Fitting an antibody Fv to a TfoX C-terminal domain

How can an antibody cover a patch where proline, methionine and isoleucine lie among charged side chains? Burying the nonpolar surface is favorable, but polar groups stripped of water need new partners. This is the problem posed by the target, a bacterial TfoX C-terminal domain-containing protein. All structures and binding outcomes here are computed predictions, not measurements.

Target sequence: MPIDTRPVGQLKNIGPTVARRLMEIGVITRQDLEAVGPAAAYRHISANHPGKHLPVCYYLYSLEGALRDQHWNEIPEEVKRTLQEQVV

Starting Fv: VH: QVQLVQSGAEVKKPGASVKVSCKASGYTFTNGLINWVRQATGQGLEWMGWMIPDSGGTGYAQKFQGRVTMTRNTSISTAYMELSSLRSEDTAVYYCARQLSFIDLLKNISRIVWGQGTTVTVSS VL: QSVLTQPPSVSAAPGQKVTISCSGSSSYIEDHTIYWYQQLPGTAPKLLIYSNNKRSSGIPDRFSGSKSGTSATLGITGLQTGDEADYYCGTLQAGPILSWVFGGGTKLTVL

Backbone model:
Amino acid sequence: MPIDTRPVGQLKNIGPTVARRLMEIGVITRQDLEAVGPAAAYRHISANHPGKHLPVCYYLYSLEGALRDQHWNEIPEEVKRTLQEQVV
Amino acid sequence: QVQLVQSGAEVKKPGASVKVSCKASGYTFTNGLINWVRQATGQGLEWMGWMIPDSGGTGYAQKFQGRVTMTRNTSISTAYMELSSLRSEDTAVYYCARQLSFIDLLKNISRIVWGQGTTVTVSS
Amino acid sequence: QSVLTQPPSVSAAPGQKVTISCSGSSSYIEDHTIYWYQQLPGTAPKLLIYSNNKRSSGIPDRFSGSKSGTSATLGITGLQTGDEADYYCGTLQAGPILSWVFGGGTKLTVL
């Protein structure tokens, strides 16, 4: 299967601010995002912004949807639950 | 252990082009991306653009759009920056710098590594 | 126009402590991750600090980074004559393309 090397800013659900924050932790392409996973990516991003409350559900669902080419609000509830457990 | 080794100094006339090379070693060249930054004598750092070695994708600073081309040859782990229509204000030291991808973080590789710089002098 | 403002120079004696500030407008510093680079005379820049306060590999612990409010700060204790260099803060800025943003630089003189 071909490697998907799209820059993260070209993925569904990913705007300029989230793309920047991903790149700040070394997540540059879709391949990088798939390797790190949404939960770990959120943890690394959150560590760069101590004292700032980054919306955990927004990040988790946007990143998972980006990997699925799916709108963030269409993520299955079981998947949402699994994602939330990975950041606790 | 991670190194970026750049080509030697260049002297050019106004209107010419220059192509600077940047050979990478000590990591998987297709991981991460390469930035190009220049610095005129006694001045600060000026970002020129980036290139993704894996895909060849690029992003250029607006100031250089239309004059700069950033490419690579993955078989020899080498990035290139070409600047055309040179002017005297393009006289500077040109640096490549690699930005780490997440895959390299698992190997404890340094996050940003700079090449030694290439002096380009544009004079008539 | 510089998004990041640094003092043009600072100085201190060997063995002492110095701080170098990096200021941005409004909430810029709060919103962005700060990098610090050292450029020794005649050499390429070297990464000192990434992610606001994390030292790059091989950087001694007398170099530290922090940020608060509208500014970020590089701290250097136990100053040595070999620390005499230009110091730059920087950020990544995402948009249609990723870009690097640098402060104007601060010349540290060790007297």

Numbering runs sequentially along each chain and follows no antibody scheme. Binder residues are marked heavy or light. Each round is compared with the parent sequence, the best design up to that point.

1. What is the expected effect of heavy p.Gly57Tyr on binding? Result: it is expected to enhance binding greatly, and the variant becomes the parent sequence. Glycine at this CDR-H2 position makes no lasting contact, whereas tyrosine lies against target Arg6, Pro7 and Gln10. Heavy Leu33 also gains contact with target Met23, and heavy Ile52 with target Thr29. The ring probably covers unused surface and helps its neighbors settle.

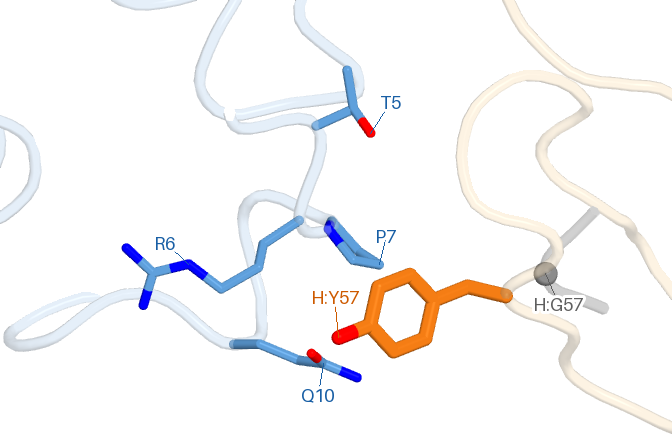
Heavy p.Gly57Tyr, with the old residue in gray, the new side chain in orange and target Thr5, Arg6, Pro7 and Gln10 in blue. In every panel, a dashed line is a polar contact in that particular model; only those that persist from model to model count as bonds in the text.

2. Does the heavy p.Ile103Leu variant bind less well than the parent sequence? Result: no, it is predicted to bind about as well, and the parent stays. Both isomers rest against target Gln31 and Ala35 from CDR-H3, and leucine also reaches Asp32. This stretch of helix seems indifferent to where the side chain branches.

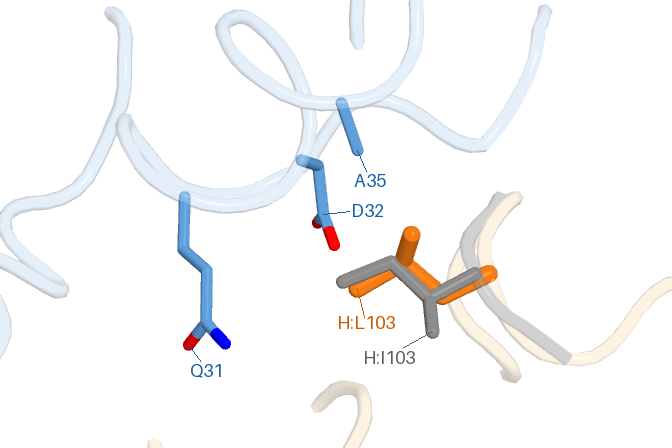
Heavy p.Ile103Leu beside target Gln31, Asp32 and Ala35.

3. Can light p.Leu92Glu be regarded as beneficial for engaging the target? Result: no, it is predicted to be detrimental and is dropped. The CDR-L3 leucine nestles against target Arg20, Met23 and Glu24. Glutamate keeps only the Met23 packing, although both it and heavy Arg111 gain hydrogen bonds to the target Glu24 backbone. These probably fail to repay the lost packing and the cost of placing one acid near another.

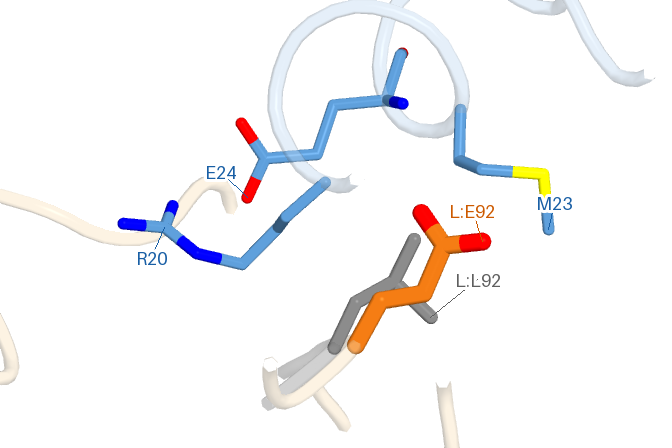
Light p.Leu92Glu with target Arg20, Met23 and Glu24.

4. How should light p.Ala94Met rank against the parent sequence? Result: below it in predicted binding, so alanine stays. Either residue at this CDR-L3 position touches target Pro16, so the longer chain gains no partner, while heavy Leu33 loses contact with target Met23. The added bulk may shift how the Fv sits.

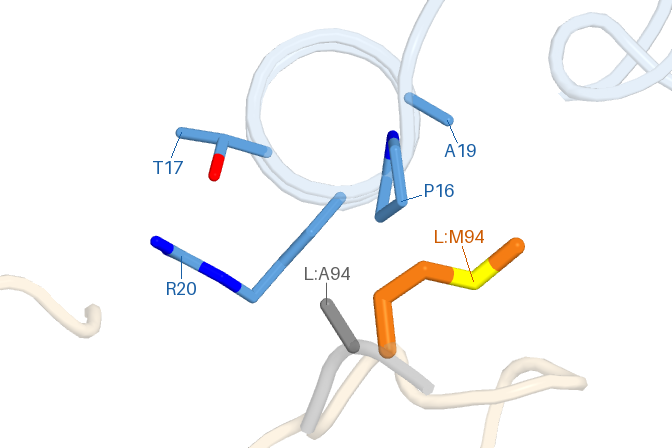
Light p.Ala94Met near target Pro16, Thr17, Ala19 and Arg20.

5. In which direction, if any, does light p.Ser51Thr move binding? Result: no clear change is predicted, and serine stays. Both residues only graze target Glu24 and Asn48 from CDR-L2, so the extra methyl group apparently has little to act on.

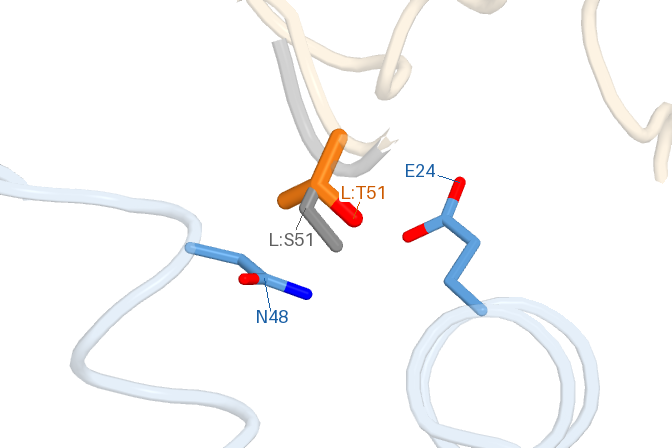
Light p.Ser51Thr with target Glu24 and Asn48.

6. Is heavy p.Tyr57Phe/light p.Ala94Met a good or a bad idea for binding? Result: a bad one, as predicted binding drops, and neither substitution is kept. Without its hydroxyl, the ring retains target Arg6 and Pro7 but loses Gln10. Methionine now reaches target Thr17 and Arg20 as well as Pro16, yet heavy Leu33 again loses target Met23. Since methionine alone is unfavorable in round 4, any cost of removing the hydroxyl remains uncertain.

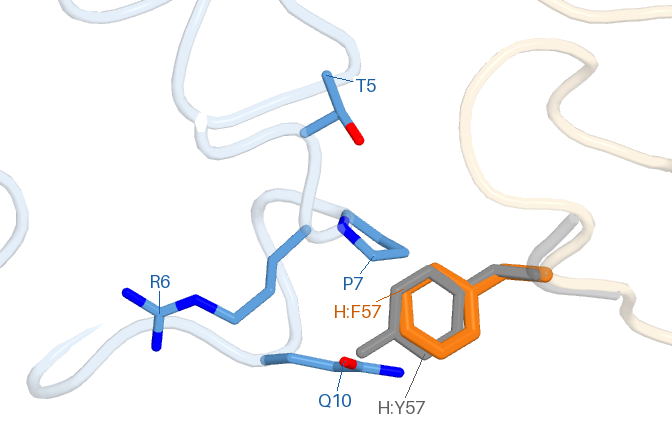
Heavy p.Tyr57Phe beside target Thr5, Arg6, Pro7 and Gln10.

7. What effect is expected from light p.His32Tyr/light p.Asn52His? Result: the pair is expected to diminish binding greatly and is set aside. In CDR-L1, tyrosine lies against target Arg20 as histidine does, and in CDR-L2 both old and new residues merely brush target Asn48. Heavy Phe102 gains packing with target Gly26, while heavy Leu33 loses target Met23. These modest changes do not explain so large a drop, and neither substitution can be singled out.

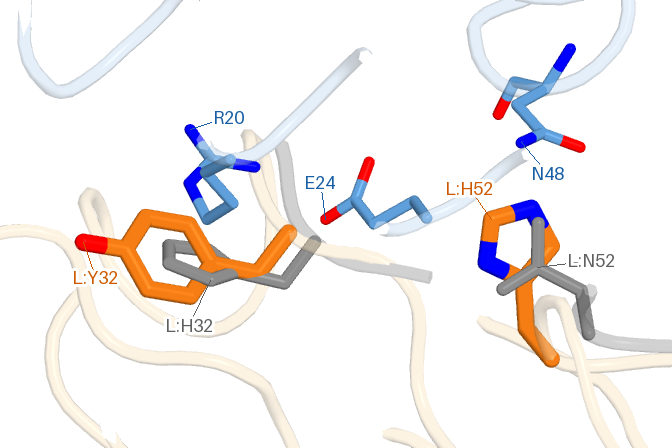
Light p.His32Tyr/light p.Asn52His with target Arg20, Glu24 and Asn48.

8. Does heavy p.Phe102Tyr bind less well than the parent sequence? Result: no, modelled binding is about the same, and phenylalanine stays. This CDR-H3 residue keeps its main-chain hydrogen bond with the target Gly26 backbone and its contacts with Val27 and Val36. Tyrosine trades target His44 for Asp32 and Ala35, and heavy Ser101 gains a hydrogen bond to target Asp32. The gains and the loss appear to cancel.

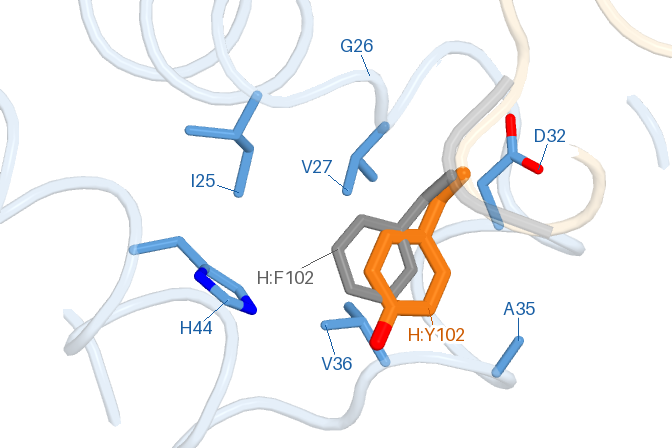
Heavy p.Phe102Tyr among target Gly26, Val27, Asp32, Ala35, Val36 and His44.

9. Can heavy p.Asp54Asn be considered beneficial? Result: no, it is predicted to be inconsequential, and the parent stands. The CDR-H2 aspartate touches target Thr5 and hydrogen-bonds to it, while asparagine keeps only the packing. Neither that bond nor the charge seems to contribute much.

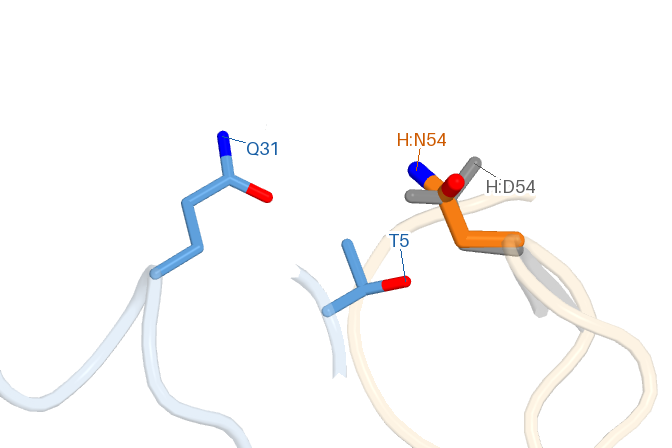
Heavy p.Asp54Asn near target Thr5 and Gln31.

10. Where should light p.Leu98Val rank against the parent sequence? Result: above it in predicted binding, so valine is carried forward. Leucine in CDR-L3 meets target Arg20 and Met23, and valine keeps both while adding Ala19. A shorter, beta-branched side chain plausibly fits more snugly against this helix.

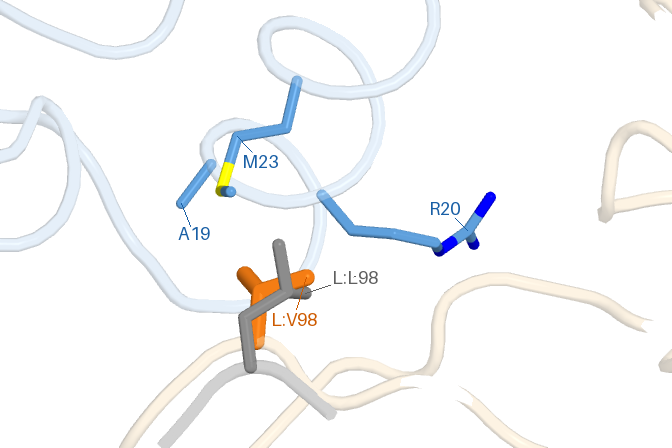
Light p.Leu98Val with target Ala19, Arg20 and Met23.

11. Which way, if any, does binding move with light p.Thr33Arg? Result: sharply downward in the prediction, so threonine stays. Arginine preserves this CDR-L1 position's backbone hydrogen bond to target Glu24 and its packing with Glu24 and Asn48, even adding a bond to the Asn48 backbone. Elsewhere, heavy Phe102 loses target Val27. Crowding by the long, charged chain is possible, but the contacts do not account for the size of the drop.

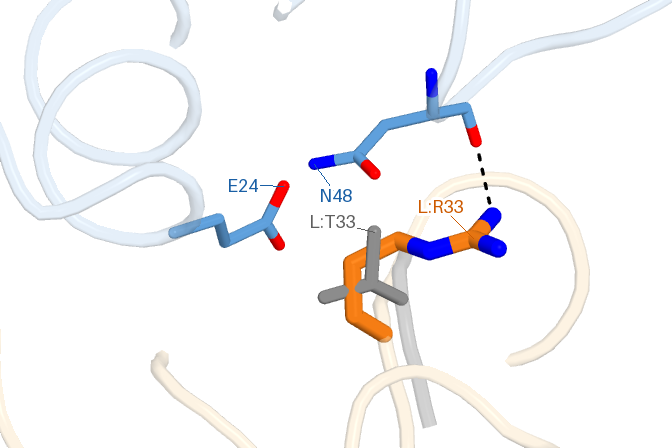
Light p.Thr33Arg beside target Glu24 and Asn48.

12. Light p.Asp31Trp: good idea or bad idea for binding? Result: bad, as predicted binding falls steeply, and aspartate is retained. From CDR-L1, aspartate forms salt bridges with target Arg20, Arg21 and Lys52, and its backbone hydrogen-bonds to Arg20. The tryptophan variant cannot be placed reliably on the target, so its contacts are unknown. A bulky indole may simply not fit this basic cluster.

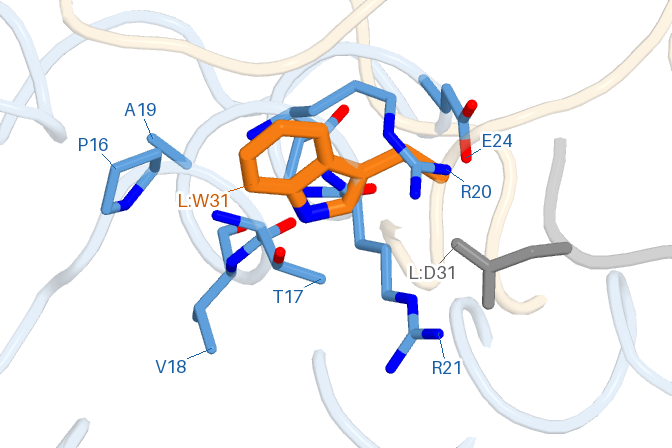
Light p.Asp31Trp, laid onto the parent's pose, with target Pro16 through Leu22 and Glu24.

13. What should light p.Gly95Asp do to binding? Result: it is expected to have essentially no effect, and glycine stays. Glycine in CDR-L3 only skims target Pro16, and aspartate finds no persistent partner. Its charge probably remains in water.

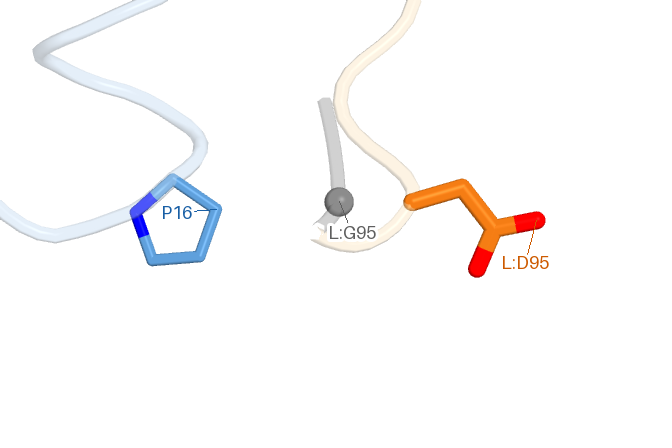
Light p.Gly95Asp near target Pro16.

14. Does heavy p.Leu100Ala/light p.Ala94Ser bind less well than the parent sequence? Result: no, it is predicted to bind better, and both substitutions are carried forward. In CDR-H3, alanine, like leucine, scarcely meets target Gly26 and Ile28. Serine keeps the contact with target Pro16 and adds hydrogen bonds to its backbone and to Arg20. Light His32 also gains a bond to target Arg20 and heavy Ile103 gains contact with target Ala35, while heavy Asp54 loses its bond to target Thr5. The small hydroxyl is a plausible contributor, but neither substitution is tested alone.

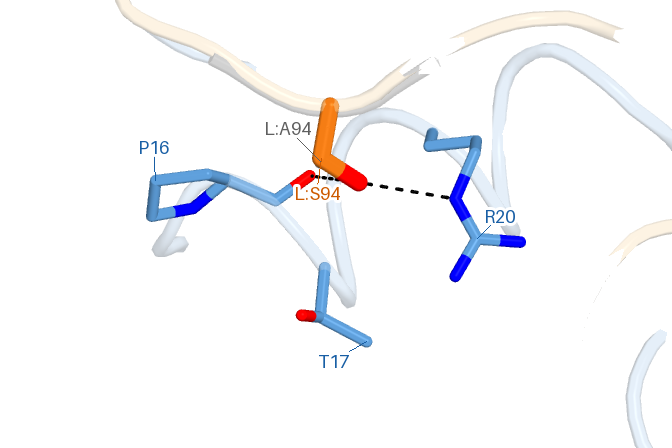
Light p.Ala94Ser with target Pro16, Thr17 and Arg20.

15. Can heavy p.Phe102Leu/light p.Ser94Tyr be regarded as beneficial? Result: no, the pair is predicted to be detrimental and is not kept. Leucine retains the backbone bond and packing with target Gly26, still touches Val36 and His44, and adds Ile25 and Val27. Tyrosine stays against target Pro16 but lacks both of serine's hydrogen bonds, and heavy Leu33 loses target Met23. This echoes round 4 and suggests that bulk at light 94 is unwelcome, though leucine may share the blame.

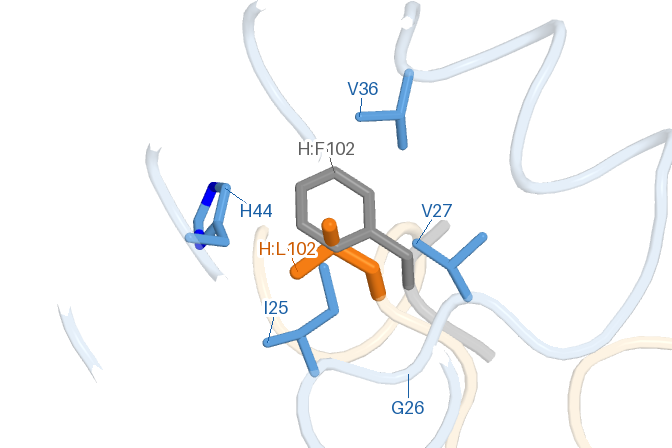
Heavy p.Phe102Leu among target Ile25, Gly26, Val27, Val36 and His44.

16. How does light p.Asp31His rank against the parent sequence? Result: about level in predicted binding, and aspartate stays. Histidine keeps the backbone bond to target Arg20 but replaces the salt bridges with a hydrogen bond to target Lys52. Negative charge therefore seems dispensable, which points toward size or shape as the difficulty in round 12.

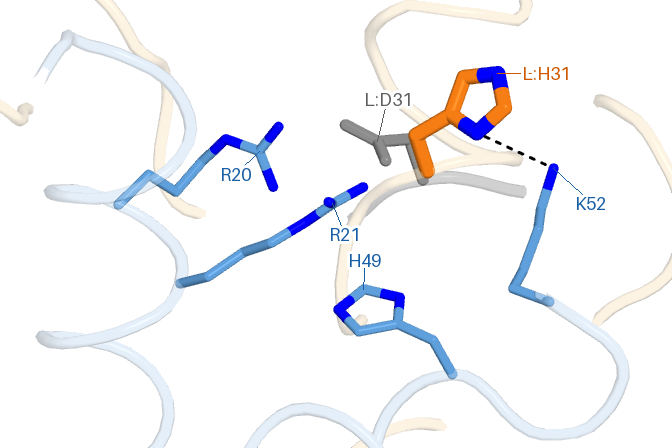
Light p.Asp31His with target Arg20, Arg21, His49 and Lys52.

The best design overall is the round 14 variant, which carries heavy p.Gly57Tyr/heavy p.Leu100Ala/light p.Ala94Ser/light p.Leu98Val. It is predicted to bind far better than the start, and its interface is modelled with confidence.

Final Fv: VH: QVQLVQSGAEVKKPGASVKVSCKASGYTFTNGLINWVRQATGQGLEWMGWMIPDSGYTGYAQKFQGRVTMTRNTSISTAYMELSSLRSEDTAVYYCARQASFIDLLKNISRIVWGQGTTVTVSS VL: QSVLTQPPSVSAAPGQKVTISCSGSSSYIEDHTIYWYQQLPGTAPKLLIYSNNKRSSGIPDRFSGSKSGTSATLGITGLQTGDEADYYCGTLQSGPIVSWVFGGGTKLTVL

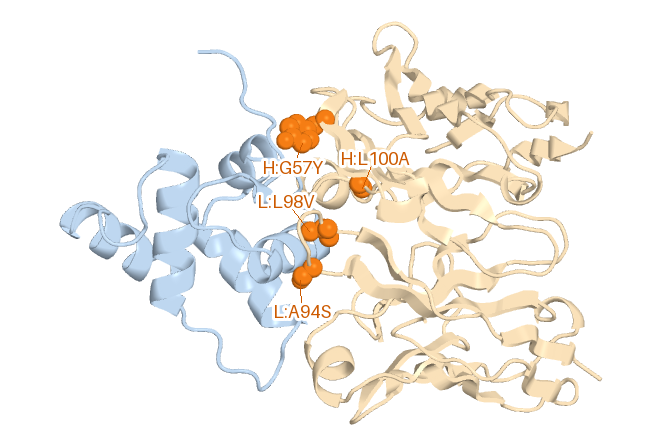
The whole final complex, with the target in pale blue, the binder in pale orange and side chains that differ from the start as orange spheres.

What does this target want from a binder? On the heavy chain, the predictions favor tyrosine at 57, covering target Pro7 and Gln10, with heavy Trp50 and Ile52 also meeting that proline. Heavy 102 bonds through its backbone to target Gly26 and accepts either phenylalanine or tyrosine. Heavy Leu33 spans target Met23 and Ile28, and several poorer variants lose the Met23 contact.

On the light chain, the predictions favor nonpolar leucine at 92 and compact valine at 98 against target Arg20 and Met23. Light 94 does best small, as serine in company with heavy Ala100. Light 31 takes aspartate or histidine facing the basic cluster, while light His32 and Thr33 engage target Arg20 and Glu24, respectively.

The light-chain choices to avoid are glutamate at 92, bulk at 94, tryptophan at 31, arginine at 33, and tyrosine at 32 combined with histidine at 52. Conservative or peripheral substitutions often change little, and an added hydrogen bond does not by itself improve predicted binding: the side chain apparently has to suit its site in size and polarity too.